The target is a lipoyl-binding domain-containing protein from Paenibacillus.

Target sequence: MKMELMEIKTLIAEGYERTAKVFIPGKNKSLWCHFIQHDEYIEAGKESAKLKKGDRIGGKFSIQLVTIFTLLDNAETPGFTQPINESPHIVAAGEVKEIIDEYSCLCDFGWLGEAVPVEFEDSVTIKPGTKIKVRGSLELELD

Starting minibinder sequence: MTKRERQERVAEVLLEALAEELREHPNGSPEELRAAAQALLDIYEEAFGPGPRASRFKRQLFRALSRFHRQ

Every structure and binding outcome here is a computed prediction, and nothing has been measured.

With p.Lys58Met, the binder is predicted to bind far less tightly than the starting design, the initial baseline. Lys58, in binder helix 3, lies against target Ile36 and forms a salt bridge with target Glu141. Methionine keeps only the Ile36 contact, which suggests that the charged tip matters.

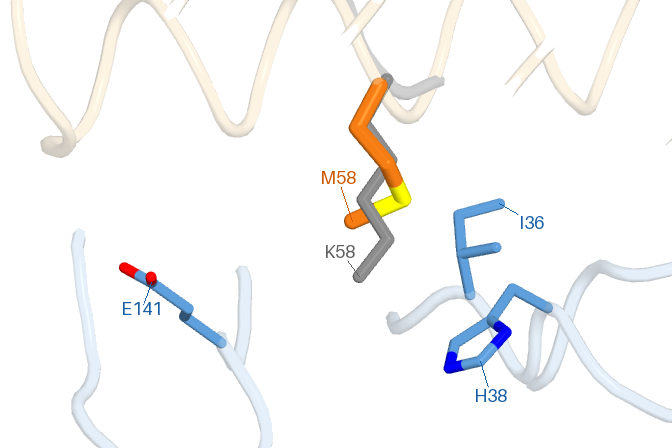
Binder p.Lys58Met beside target Ile36, His38 and Glu141, with the old side chain gray, the new one orange and target residues blue. These views use one predicted model apiece and draw its polar contacts as dashes; the text counts only contacts that most of the models share.

The p.Arg53Tyr variant is predicted to bind less tightly than the baseline. Tyrosine still touches target Glu119 from helix 3 but cannot reproduce arginine's salt bridge, and binder Arg4 loses its own bridge to that glutamate. A new hydrogen bond from binder Ser55 to target Glu141 apparently does not compensate.

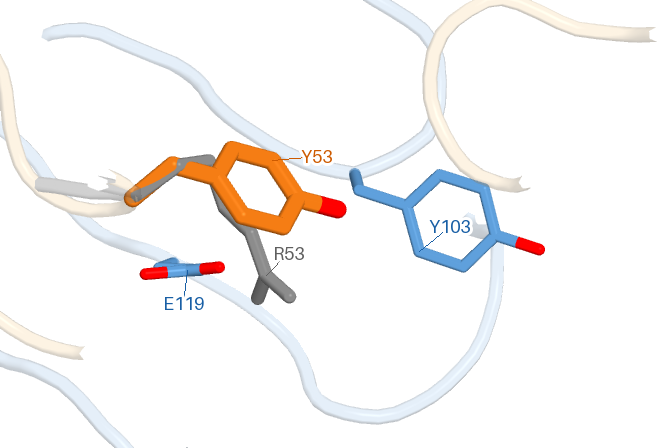
Binder p.Arg53Tyr beside target Tyr103 and Glu119.

Think of p.Pro30Arg as a predicted upgrade to binding. Pro30, in binder helix 2, has no steady contact with the target. Arginine reaches across to target Tyr41 and forms a salt bridge with Glu43, probably putting an unused acidic loop to work. This variant becomes the baseline.

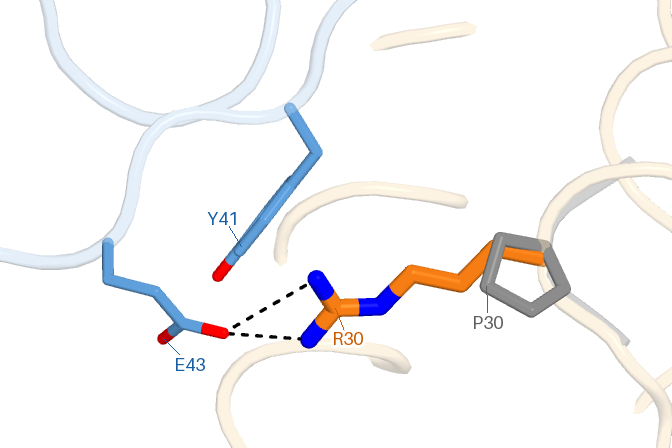
Binder p.Pro30Arg beside target Tyr41 and Glu43.

The computed verdict on p.Gln38Phe + p.Arg56Lys is greatly reduced binding. In helix 2, phenylalanine presses against target His38, which glutamine only grazed. In helix 3, lysine keeps arginine's salt bridge to target Glu121. Binder Lys58 loses contact with target Ile36, so the ring may crowd its neighbors, but neither substitution is tested alone.

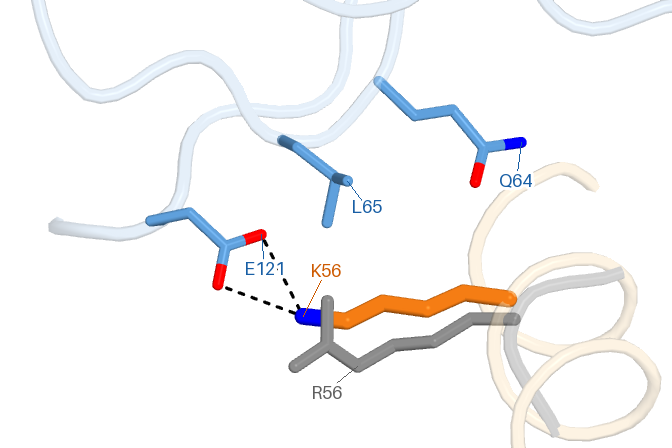
Binder p.Arg56Lys, one of this pair, beside target Gln64, Leu65 and Glu121.

As a result of p.Arg34Asn, predicted affinity roughly holds. Arg34, in helix 2, rests against target Tyr16 and Asp39, whereas the shorter asparagine hydrogen-bonds to the backbone of target His38. Binder Ser66 also loses its hydrogen bond to the Tyr16 backbone. Gains and losses may cancel, and the baseline keeps Arg34.

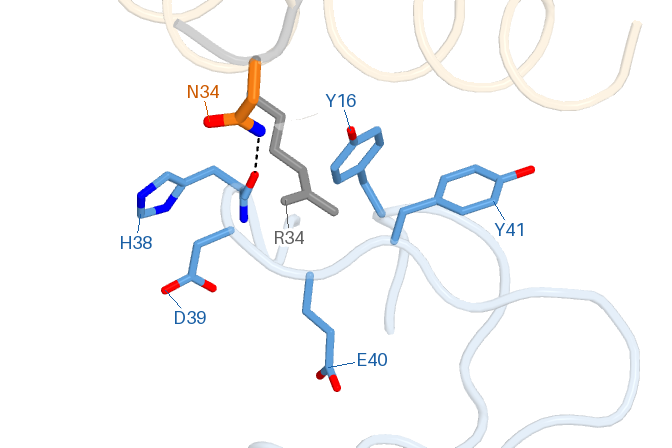
Binder p.Arg34Asn beside target Tyr16 and the His38 to Tyr41 loop.

With p.Arg4Asn + p.Arg63Phe, the modelled binder holds the target far less tightly. In helix 1, asparagine retains the contact with target Tyr103 and adds Asp101. In helix 3, phenylalanine stays against target Glu17 but gives up the salt bridge. That lost pairing is a plausible cause, though both substitutions remove positive charge near acidic residues.

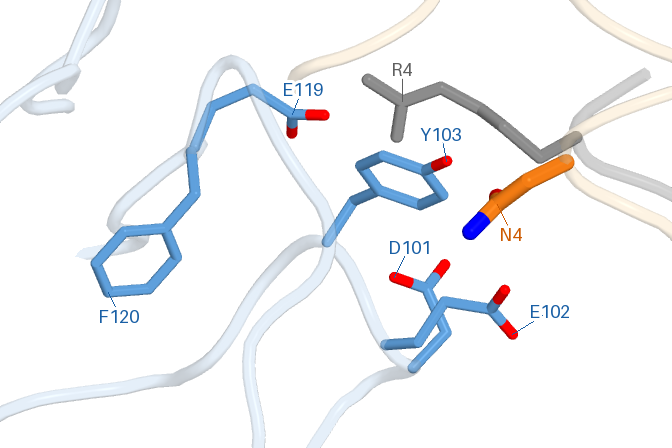
Binder p.Arg4Asn, one of this pair, beside target Asp101, Tyr103 and Glu119.

The p.Arg56Tyr + p.Phe62Thr variant is expected to bind far less tightly than the baseline. Arg56 pairs with target Glu121, and Phe62 nestles among target Tyr16, Ile36 and His38. The variant cannot be placed reliably on the target, so its contacts are unknown. Threonine is probably too small to replace the ring, but its share of the loss is uncertain.

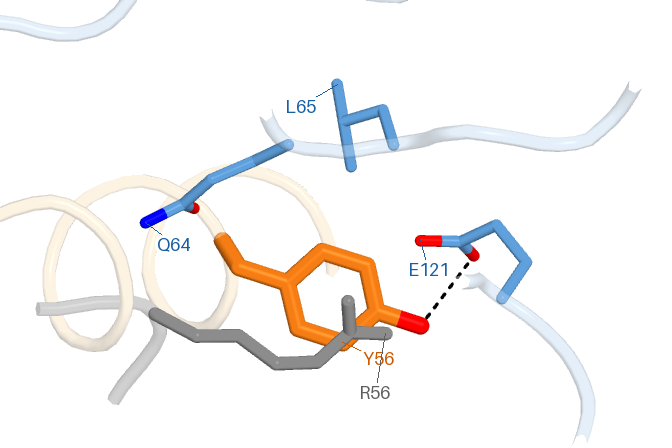
Binder p.Arg56Tyr, one of this pair, with target Gln64, Leu65 and Glu121.

Think of p.Lys58Pro as a large predicted downgrade. Proline keeps neither of lysine's contacts, with target Ile36 and Glu141, and may distort helix 3. Consistent with that, binder Pro52 slips off target Glu119 and binder Arg59 sits less closely against target Glu139, although binder Arg56 gains a salt bridge to Glu119.

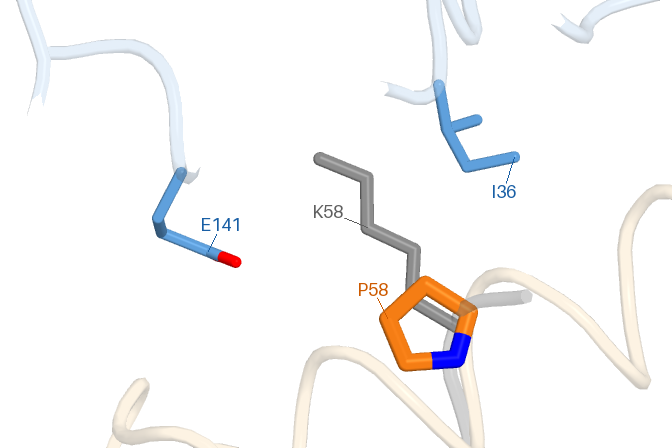
Binder p.Lys58Pro beside target Ile36 and Glu141.

The verdict on p.Ser66Trp is sharply reduced predicted binding. Serine, in helix 3, hydrogen-bonds to the backbone of target Tyr16. Tryptophan instead spreads over target Glu14, Gly15 and Tyr41, and binder Arg70 loses its salt bridge to Glu14. Since p.Arg34Asn shed the same hydrogen bond without net cost, bulk is the likelier problem.

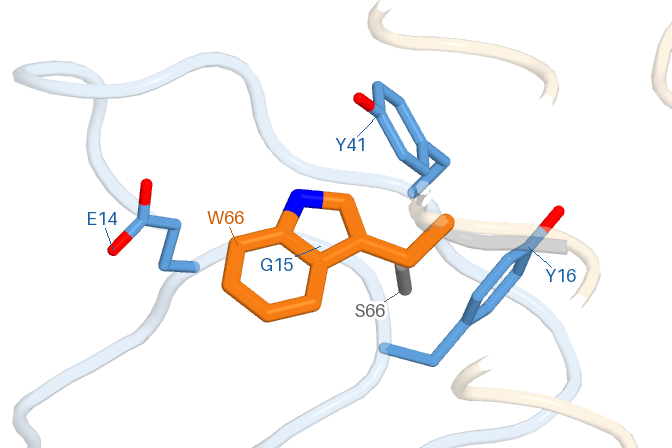
Binder p.Ser66Trp beside target Glu14, Gly15, Tyr16 and Tyr41.

As a result of p.Arg34Met + p.His69Asn, computed affinity drops steeply. Methionine preserves the contacts with target Tyr16 and Asp39. Asparagine, late in helix 3, still hydrogen-bonds to Tyr16 and touches target Tyr41, but no longer lies against Tyr16 as histidine does. The missing ring may matter, though methionine could also contribute.

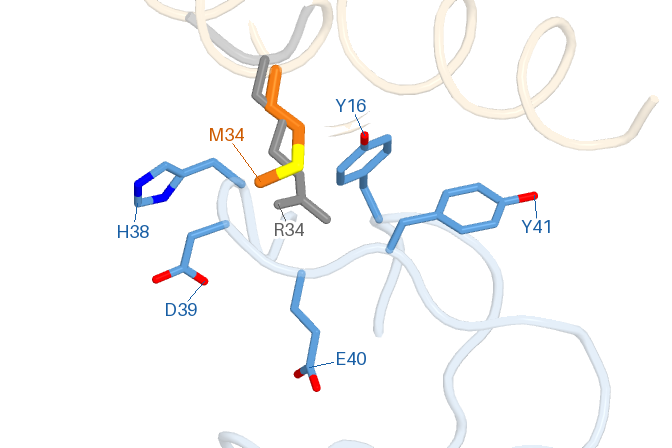
Binder p.Arg34Met, one of this pair, beside target Tyr16, Asp39 and their neighbors.

With p.Lys58Arg, the binder appears in the model to bind far less tightly. Arginine keeps the charge and the contact with target Ile36, but hydrogen-bonds to target His38 instead of pairing with Glu141. Methionine, proline and arginine all lose that salt bridge, suggesting that exact placement of the charge counts.

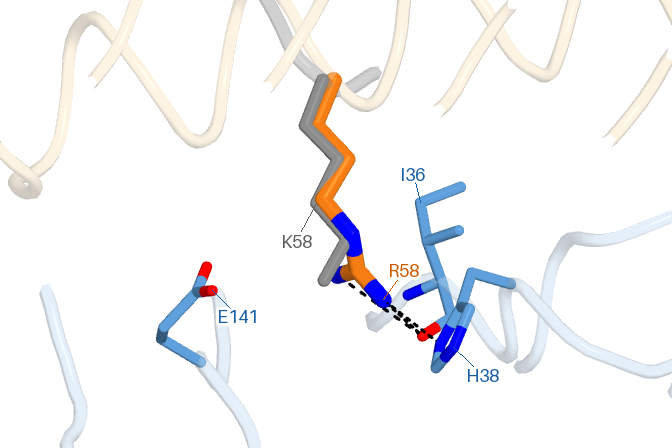
Binder p.Lys58Arg beside target Ile36, His38 and Glu141.

The p.Ser66Ile variant is predicted to bind much more weakly than the baseline. No dependable bound arrangement emerges, so there are no new contacts to compare. Like tryptophan, the branched isoleucine lacks a hydroxyl and may be too bulky for a spot so near the backbone of target Tyr16.

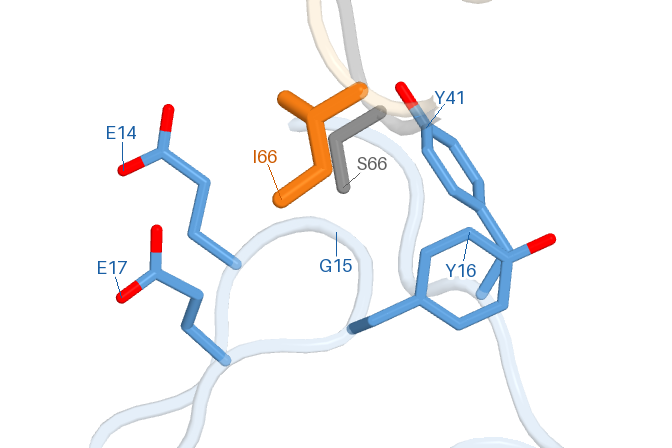
Binder p.Ser66Ile with target Glu14 to Glu17 and Tyr41.

Think of p.Arg56Gln as roughly neutral for predicted binding. The salt bridge to target Glu121 gives way to glancing contacts with target Gln64, Leu65, Glu119 and Glu121. Binder Arg53 gains a hydrogen bond to the backbone of target Phe120, while binder Arg59 loosens against target Glu139 and binder Arg70 loses its bridge to target Glu14. Both lost bridges seem dispensable, and the baseline is unchanged.

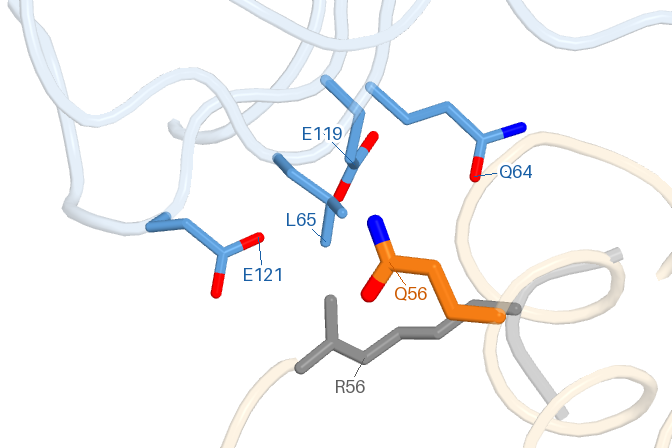
Binder p.Arg56Gln beside target Gln64, Leu65, Glu119 and Glu121.

The computed verdict on p.Arg56Tyr + p.Arg59His is much weaker binding. Tyrosine trades the bridge to target Glu121 for contact with Leu65. Histidine, also in helix 3, still touches target Ile36 and Glu139, but loses His34 and the hydrogen bond to Gln64, and its Glu139 salt bridge becomes a hydrogen bond. Because position 56 tolerates glutamine, suspicion falls on His59, though tyrosine is not cleared.

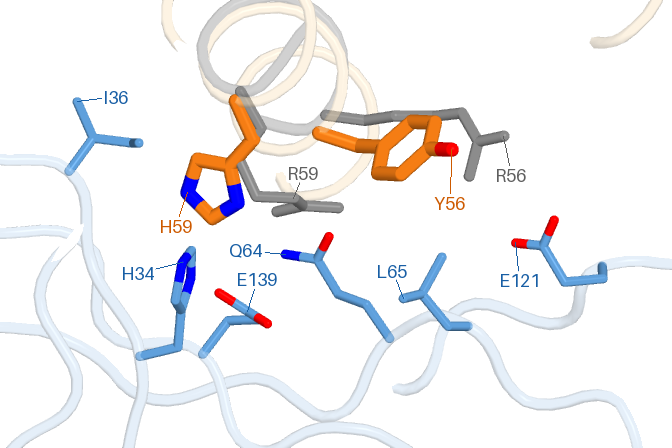
Binder p.Arg56Tyr + p.Arg59His beside target His34, Ile36, Gln64, Leu65, Glu121 and Glu139.

As a result of p.Pro52Leu + p.Ser55Gln, predicted affinity increases. Early in helix 3, leucine keeps proline's contacts with target Gln64 and Glu119 and adds Pro117. Glutamine hydrogen-bonds to Gln64 and lies against target Glu141, both of which serine only brushed. The longer side chains probably fill spare room, but the credit cannot be divided. Both enter the baseline.

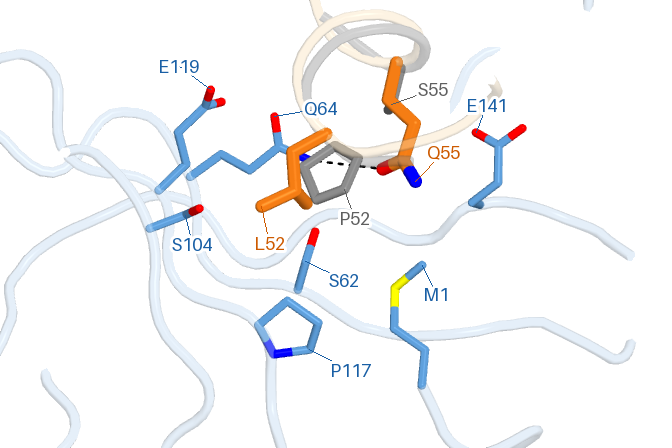
Binder p.Pro52Leu + p.Ser55Gln beside target Gln64, Pro117, Glu119 and Glu141.

With p.Arg34Gln, the binder is predicted to bind more tightly. Glutamine keeps arginine's contacts with target Tyr16 and Asp39 and adds a hydrogen bond to Tyr16, while binder Arg70 loses a backbone hydrogen bond with target Tyr41. It seems to offer the reach that asparagine lacks and the polar tip that methionine lacks. This variant becomes the baseline.

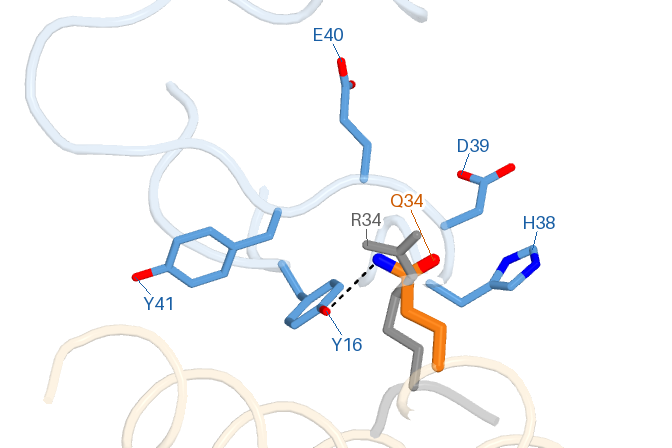
Binder p.Arg34Gln beside target Tyr16, His38 and Asp39.

The p.Arg56Phe variant is expected to bind about as tightly as the baseline. Phenylalanine gives up the salt bridge to target Glu121 and leans on target Leu65, apparently an even trade. This hints that an aromatic ring here is not what harmed the Tyr56 variants. The baseline keeps Arg56.

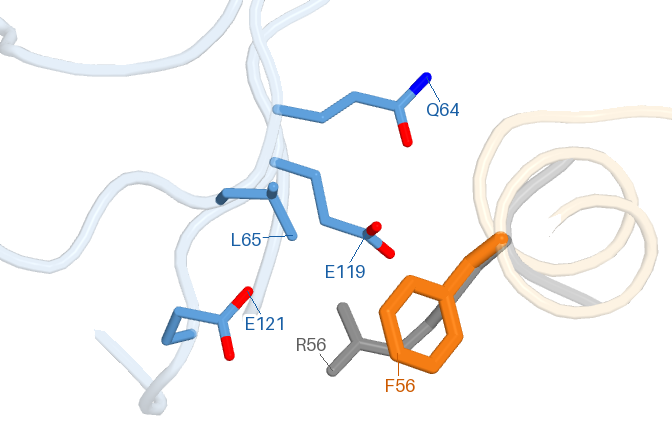
Binder p.Arg56Phe beside target Gln64, Leu65, Glu119 and Glu121.

The best design overall carries p.Pro30Arg + p.Arg34Gln + p.Pro52Leu + p.Ser55Gln. It is predicted to bind far better than the starting design, with a confidently modelled interface.

Final minibinder sequence: MTKRERQERVAEVLLEALAEELREHPNGSREELQAAAQALLDIYEEAFGPGLRAQRFKRQLFRALSRFHRQ

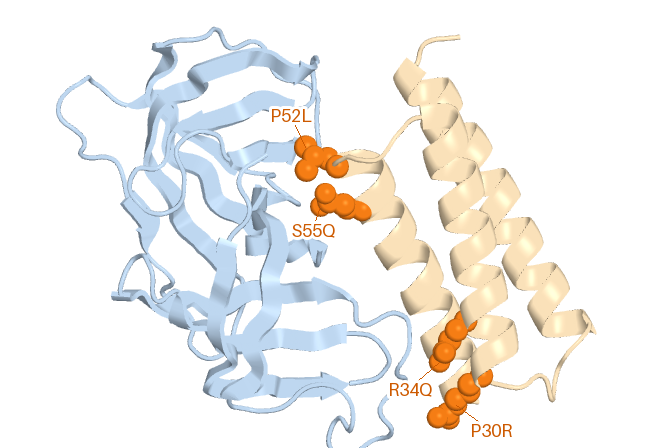
The final complex, with the target pale blue, the binder pale orange and side chains that differ from the start as orange spheres.

Against this acidic surface, the predictions favor well-placed positive charges, mostly along binder helix 3. Single substitutions support Lys58 facing target Glu141, Arg53 facing Glu119, and helix 2's Arg30 facing Glu43. Binder Arg59 and Arg63, facing target Glu139 and Glu17, also look worth keeping, though they are changed only in pairs.

Around target Tyr16, the models favor a small residue such as serine at binder position 66, glutamine at 34 and, on paired evidence, the rings of Phe62 and His69. Near target Gln64, they favor nonpolar Leu52 together with polar Gln55. Binder position 56 is forgiving, with arginine, glutamine and phenylalanine faring similarly. The changes to avoid are bulk at 66, replacing Lys58 even with arginine, and putting an aromatic ring in place of the arginines that pair with target Glu119 and, probably, Glu17.